A tryptophan on a loop stands out in the largely helical site of this target, a TetR C-terminal (Proteobacteria type) domain-containing transcriptional regulator from Actinomycetes. The binder is an 89-residue minibinder with three helices. Every structure and binding outcome here is computed, not measured in the lab.

Target sequence: MRSAAAAVSSSAAAASVTLFYGRFLQLMTWDPQVRICRLNIAEAERLPGSSTAYFDAVFATTYARLAGYLTEHFDTARADTLAQDLLGRTVLPRLIRTLLTADAVDLAAIREVVSAALPS

Starting binder: MLERKLERLEREIDEAFDEIKQLVDAAEESDDPAARLAEATAATLSLIRLFDEKDEVQEEYFEEEAEFGDGDGGSPEVVAEEVERFLRR

Folding the sequences together gives this model.
Amino acid sequence: MRSAAAAVSSSAAAASVTLFYGRFLQLMTWDPQVRICRLNIAEAERLPGSSTAYFDAVFATTYARLAGYLTEHFDTARADTLAQDLLGRTVLPRLIRTLLTADAVDLAAIREVVSAALPS
Amino acid sequence: MLERKLERLEREIDEAFDEIKQLVDAAEESDDPAARLAEATAATLSLIRLFDEKDEVQEEYFEEEAEFGDGDGGSPEVVAEEVERFLRR
């Protein structure tokens, strides 16, 4: 039972993590959201509460979702660290590039990074 | 019932996208964007929560297909198609 459930969970969980990243990356690279992010950055000195609330709410929520999902599906004691590693290696560089340019998201590259980083 | 719930969630997601567009336009035009930025943050969180709810409903839908027969409703190909459709938005 546990072996069969783990095998199904592992395959489906990798695909679900990739879907999560794709949705988050699409949201963060979608022009209106990029403009909101830029405004919060530009106003950070004048409106520090607003800018902090934005980044905490968006990134903290995403981190918590990912860590919870990793805990449920991969049963890893390192879920928090893995969530930070995945976001830092995949989302943050692409977000920074999008804030400064208009480059398109490469989902295939994200899938490769996620698959390589997930426990097996 | 799950199909109708998914349709409602997709409409709410579309509405949230439209609301965010309106809020950012307003924030860029405002001399005092603080309120619009707070509203945009709340709308973004609401959208993220709608994605979570949609994922839960979709997972339940795939579980029903698996129980009903030997279908591959939760297969990697189905999930990949969902991601590609979402990214085209």

That tryptophan is the target's W30, and binder F17, I20 and K21 rest against it at the start. The binder's second helix runs past target I36, L39, Y54 and R65, while its third reaches target L19, Q26 and L107.

All edits are to the binder. Each candidate is built on the current lead, initially the starting binder, and compared with it. Edits carry forward only when predicted binding improves.

## Candidate 1

Predicted binding after A27->V + L45->V is weaker. On helix 1, V27 settles against target L39, which alanine only grazed. On helix 2, the shorter V45 keeps target A57 but loses T61. Binder E28 and P33 also lose their packing on target L39 and E43. Either edit could be responsible, and both are dropped.

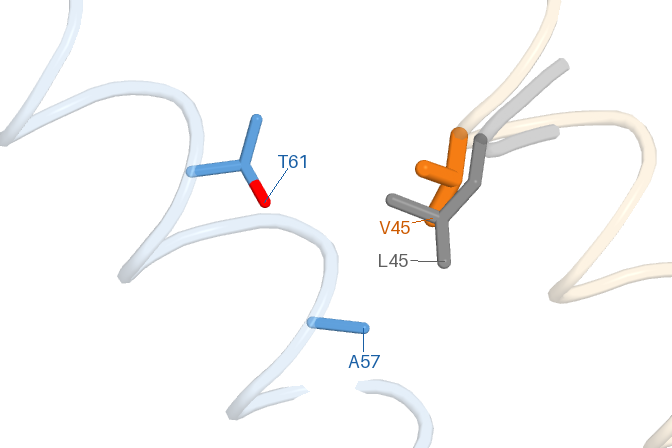
L45->V beside target A57 and T61, with the old side chain gray, the new one orange and target residues blue. Here and below, any dashes link polar atoms that lie close in one sampled model; the text follows the consensus of the predictions, so the two can differ.

## Candidate 2

Probably, Q58->E + E59->S leaves the binder holding the target about as tightly. On helix 2, E58 forms a salt bridge with target R23, which glutamine hardly reached. Position 59 has no stable partner either way. An exposed charge pair may gain little over contact with water.

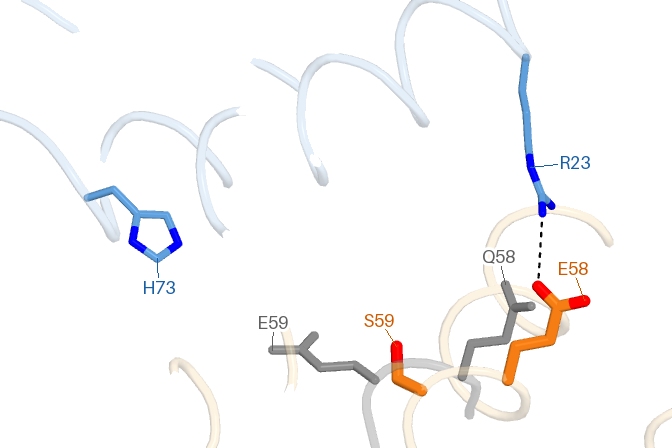
Q58->E + E59->S with target R23 and H73.

## Candidate 3

If the binder takes on I48->E + K54->Q, its engagement will likely be preserved. Position 48 trades nonpolar packing on target L27 for a hydrogen bond to T62 and a salt bridge with R65. Q54 replaces a positive charge near target R23 with a hydrogen bond to it. Polar gains may offset the lost packing.

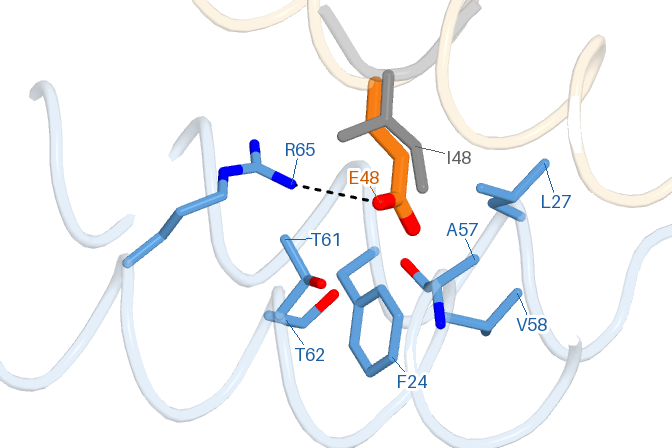
I48->E among target L27, V58, T62 and R65.

## Candidate 4

Variant E82->A is predicted to preserve affinity. This helix 3 glutamate only skims target L19 and R23, and alanine still skims L19. Elsewhere, binder V79 loses target L19 while binder T41 gains target A53. The acid appears dispensable in this lead.

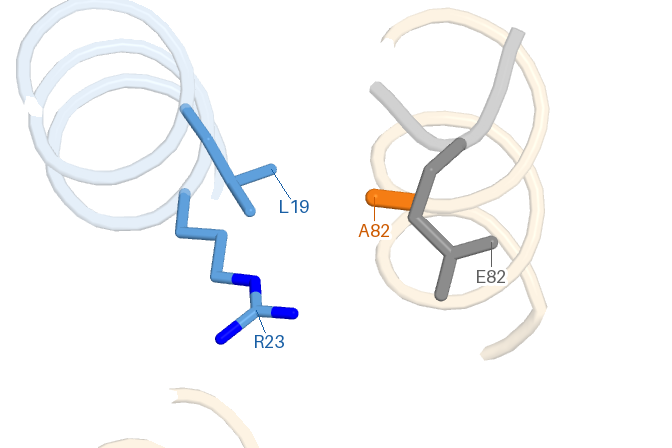
E82->A near target L19 and R23.

## Candidate 5

For V24->L, the computed result is a loss of binding relative to the current lead. Both side chains on helix 1 pack against target P32, R35 and I36, but binder E28 loses target L39. Leucine may be too long for a space that valine already fills, nudging the helix aside.

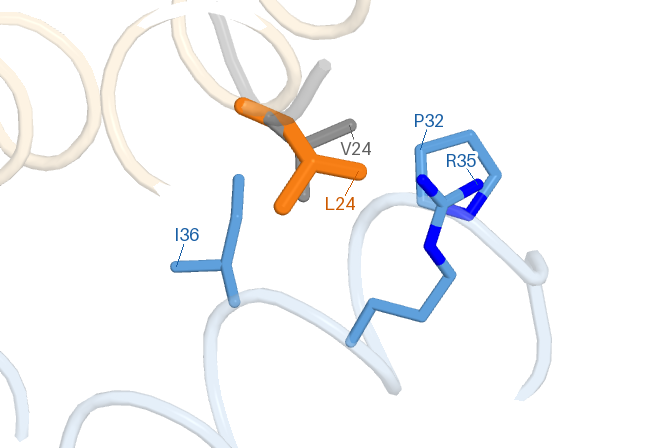
V24->L against target P32, R35 and I36.

## Candidate 6

Modelled binding after D52->E is about the same. The longer acid on helix 2 keeps the packing and salt bridge with target R65 and also reaches target F20. Either length seems able to serve the arginine.

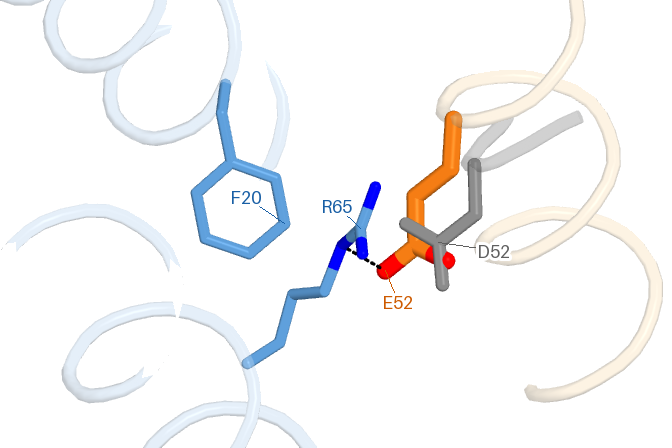
D52->E with target F20 and R65.

## Candidate 7

L37->S + A80->L probably leaves the binder gripping the target less tightly. Early in helix 2, serine gives up leucine's packing on target L39 and N40 for a hydrogen bond to N40, and binder E28, P33 and L45 lose contacts too. Position 80 remains at the fringe of target R111. Lost nonpolar cover at 37 is the likelier cause, though the edits are not separated.

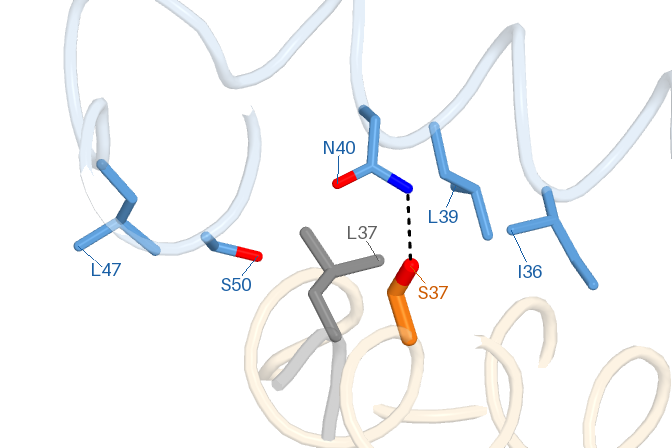
L37->S among target I36, L39, N40 and L47.

## Candidate 8

With F51->M, engagement with the target will likely be maintained. The helix 2 phenylalanine lies against target R23, whereas methionine finds no lasting contact. Binder T41 picks up target A53. The aromatic contact with arginine seems to contribute little that cannot be made up elsewhere.

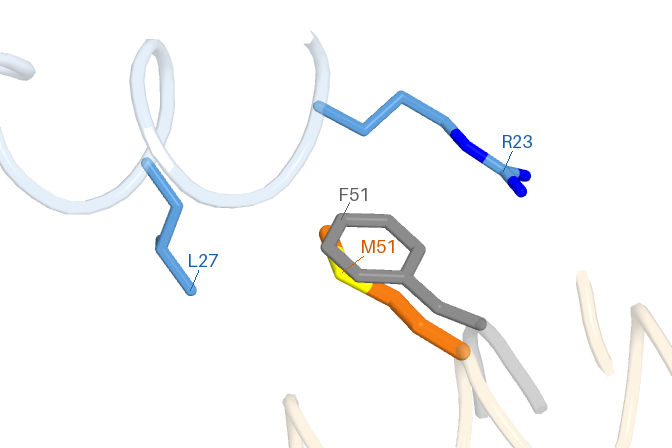
F51->M near target R23 and L27.

## Candidate 9

Variant T44->M is predicted to enhance affinity. Threonine, in the middle of helix 2, offers a hydrogen bond to target Q33. Methionine instead packs among target L27, Q33, I36, Y54 and V58. Its long, flexible, nonpolar side chain plausibly fills a hydrophobic pocket that threonine leaves open. This becomes the current lead.

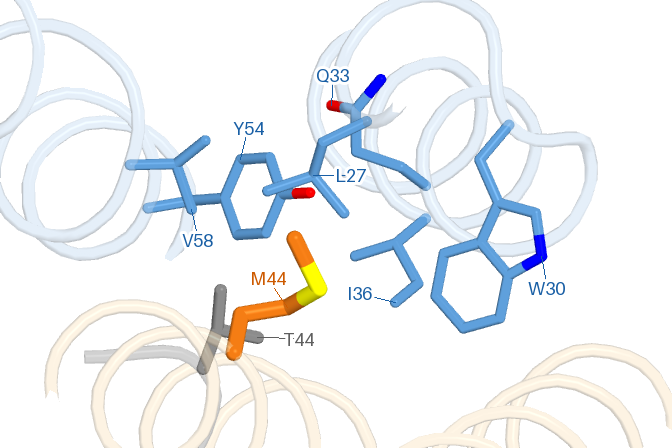
T44->M among target L27, Q33, I36, Y54 and V58.

## Candidate 10

For L37->M + F86->L, predicted binding is level with the current lead. M37 keeps leucine's contact with target L39 and adds N40 and E43, while binder P33 loses target E43. On helix 3, position 86 goes from brushing target R23 to a backbone hydrogen bond with target Q26. Both swaps stay nonpolar, which may explain the tolerance.

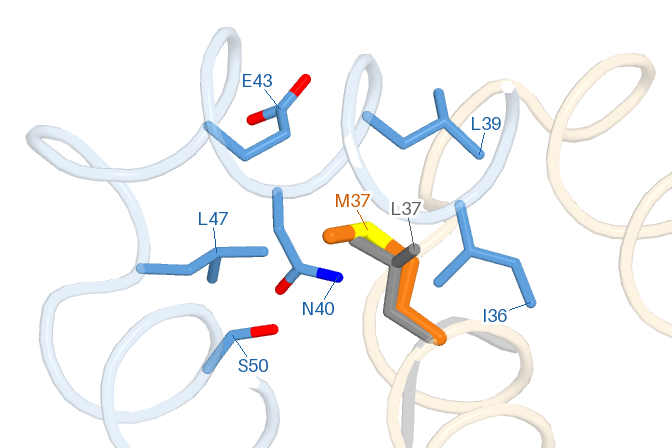
L37->M with target L39, N40 and E43.

## Candidate 11

Predicted binding after D55->Q + A80->W is stronger. On helix 2, position 55 gives up its salt bridge with target R23. Glutamine packs on target L19, F20 and Y69, and hydrogen-bonds to Y69 and the S16 backbone. Binder Q58 now hydrogen-bonds to target R23.

On helix 3, tryptophan spreads over target T18, I110, R111 and V114, where alanine hardly touched R111. Both edits plausibly bury more surface, and this comparison cannot divide the credit. Both join M44 in the current lead.

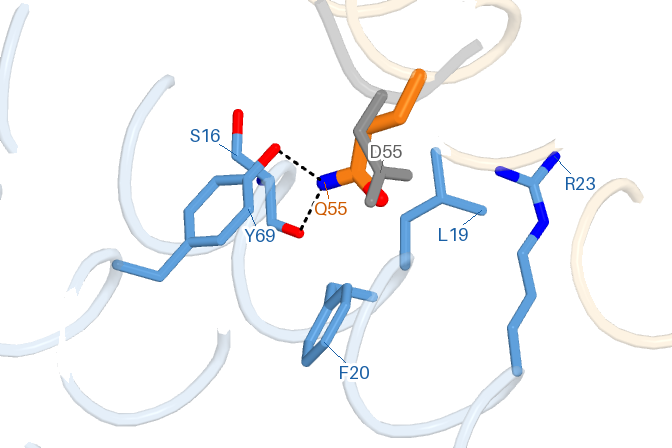
D55->Q with target S16, L19, F20, R23 and Y69.

## Candidate 12

Probably, T41->Y leaves the binder attached less tightly. Tyrosine keeps threonine's packing on target A53 and Y54, adds I36, and hydrogen-bonds to N40 and S50. However, binder E28, P33 and A40 lose their packing, while binder E10, I13 and F17 gain contacts around target R23 and Q26. The large ring may tilt the binder out of its seat.

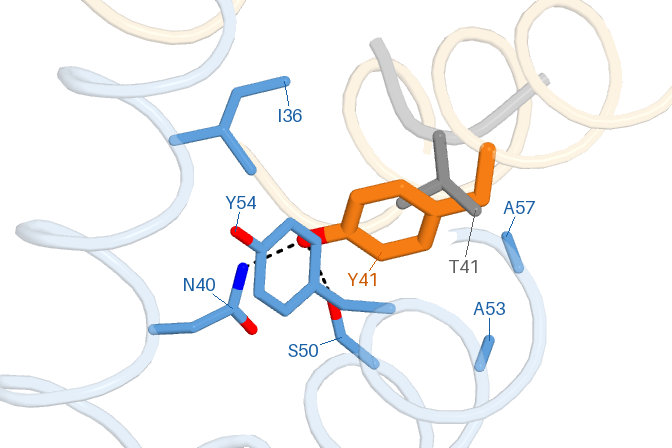
T41->Y among target I36, N40, S50, A53 and Y54.

## Candidate 13

If the binder takes on L37->K, its engagement will likely be impaired. Lysine retains target L39 and adds packing on I36, hydrogen bonds to N40 and S50, and a salt bridge with E43. Yet nearby binder E28, P33 and A34 lose their packing on target L39, E43 and L47. Taken with the serine and methionine candidates, this suggests that position 37 prefers a nonpolar side chain.

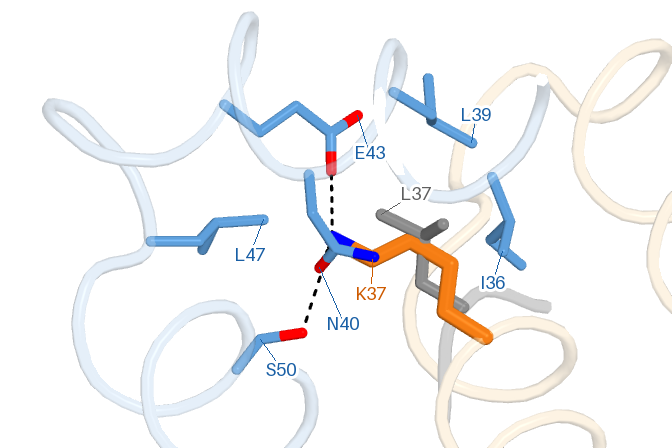
L37->K with target I36, L39, N40, E43 and S50.

## Candidate 14

Variant P76->E is modelled as affinity-preserving. Proline on helix 3 only brushes target R111, and glutamate only brushes target R111 and S115. No salt bridge forms, so an opposite charge merely placed nearby appears to add nothing.

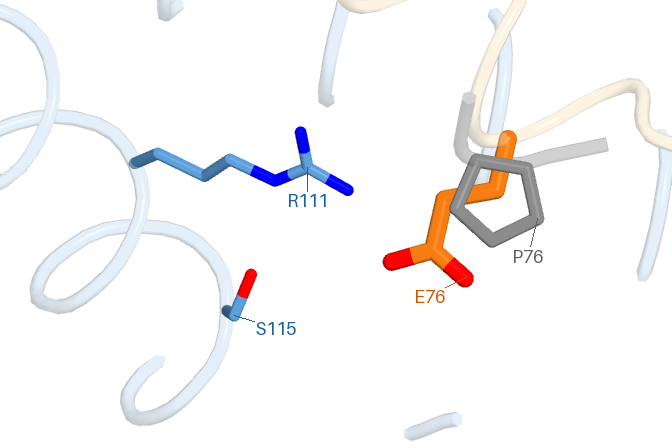
P76->E near target R111 and S115.

## Candidate 15

For Q55->Y + E84->K, the computed result is binding on a par with the current lead. Y55 keeps target S16, L19 and F20 and trades Y69 for R23, while binder Q58 loses its hydrogen bond to that arginine. Position 84 packs on target L107 with either charge, perhaps through the nonpolar stem that both side chains share.

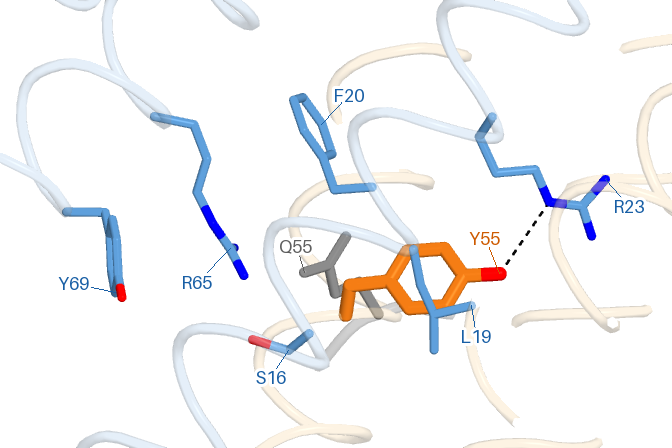
Q55->Y with target S16, L19, F20, R23 and Y69.

## Candidate 16

Expected binding after Q55->R + E77->Q is essentially unchanged. Arginine packs on target F20 and Y69 but loses L19 and glutamine's hydrogen bonds. Position 77 stays marginal to target R111. Glutamine, tyrosine and arginine all reach F20, so reach may matter more at 55 than any particular hydrogen bond.

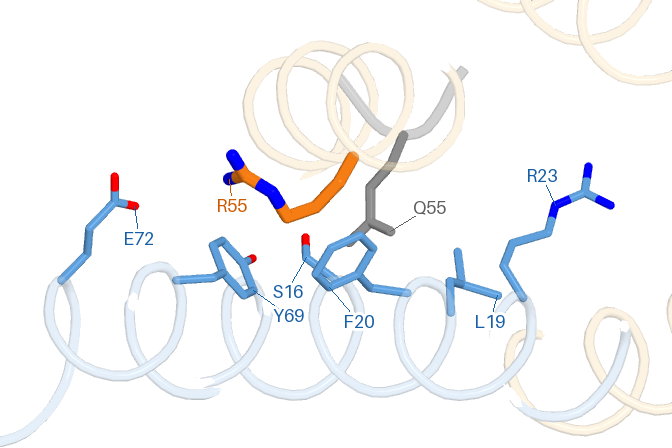
Q55->R with target S16, L19, F20 and Y69.

## Candidate 17

W80->E probably leaves the binder bound about as tightly. Glutamate keeps only target R111 from tryptophan's broad patch, and binder V79 and V83 lose target A15 and L19. The contacts do not explain why this costs so little. The result hints that position 55 matters more in candidate 11, although D55->Q is never tested alone.

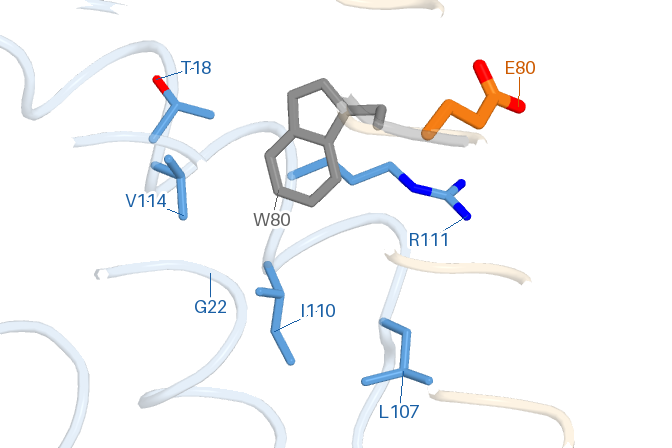
W80->E with target T18, I110, R111 and V114.

## Candidate 18

With M44->Q, engagement with the target will likely suffer. Glutamine hydrogen-bonds to target Q33, as threonine did, and still touches I36 and V58, but loses L27 and Y54. Neighboring binder T41 and I48 lose packing too. Glutamine is close to methionine in length, so the pocket appears to need nonpolar character as well as reach.

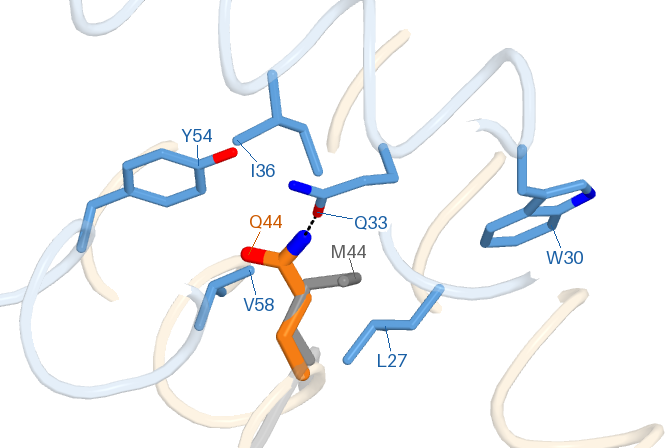
M44->Q among target L27, Q33, I36, Y54 and V58.

## Candidate 19

Variant I20->Y + V83->I is predicted to lower affinity. On helix 1, Y20 keeps target W30, adds P32 and hydrogen-bonds to Q33. On helix 3, I83 keeps target L19 and G22 but swaps a backbone hydrogen bond to Q26 for packing. Binder M44 loses target I36 and Y54, so the added bulk from either edit may disturb that pocket.

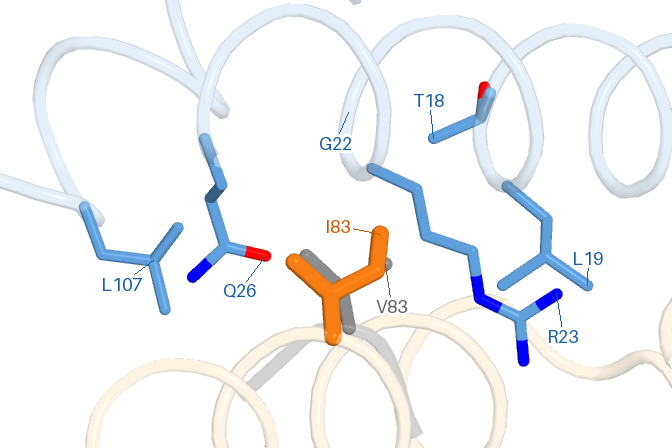
V83->I with target L19, G22 and Q26.

## What this target wants from a binder

The best design is candidate 11, carrying T44->M + D55->Q + A80->W. Its predicted binding is far better than the starting binder's, and its interface is modelled with confidence.

Final binder: MLERKLERLEREIDEAFDEIKQLVDAAEESDDPAARLAEATAAMLSLIRLFDEKQEVQEEYFEEEAEFGDGDGGSPEVVWEEVERFLRR

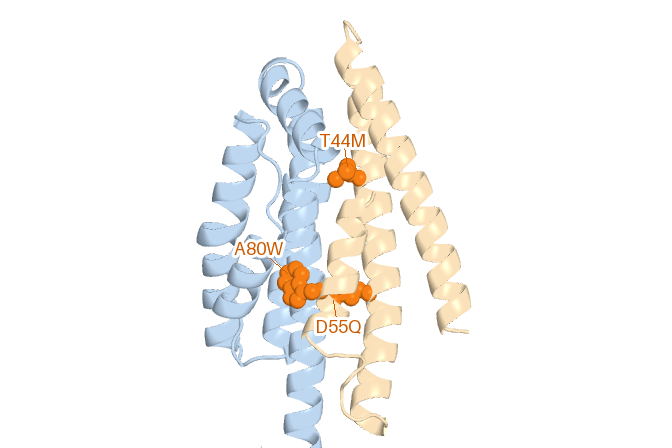
The final complex, with the target pale blue, the binder pale orange and side chains that differ from the start as orange spheres.

The predictions favor an interface centered on binder helix 2. The clearest preference is a long nonpolar side chain at 44, filling the pocket lined by target L27, I36, Y54 and V58. Position 37 suits leucine or methionine against target L39. Position 55 seems to suit a side chain long enough to reach target F20, and position 52 accepts either acid opposite target R65.

On helix 1, compact V24 is favored over leucine against target P32, R35 and I36. Binder F17 and I20 cover target W30, and binder D25 and E28 pair with target R35, though none of these is tested alone. Helix 3 looks more permissive, with tryptophan or glutamate serving at 80 and little at stake at 76 or 82.

The predictions argue against polar residues at 37 or 44, and against extra bulk at 24, 41, or 20 and 83 together. Added hydrogen bonds and salt bridges alone are a poor guide here, since several candidates gain them while losing nearby packing and predicted affinity.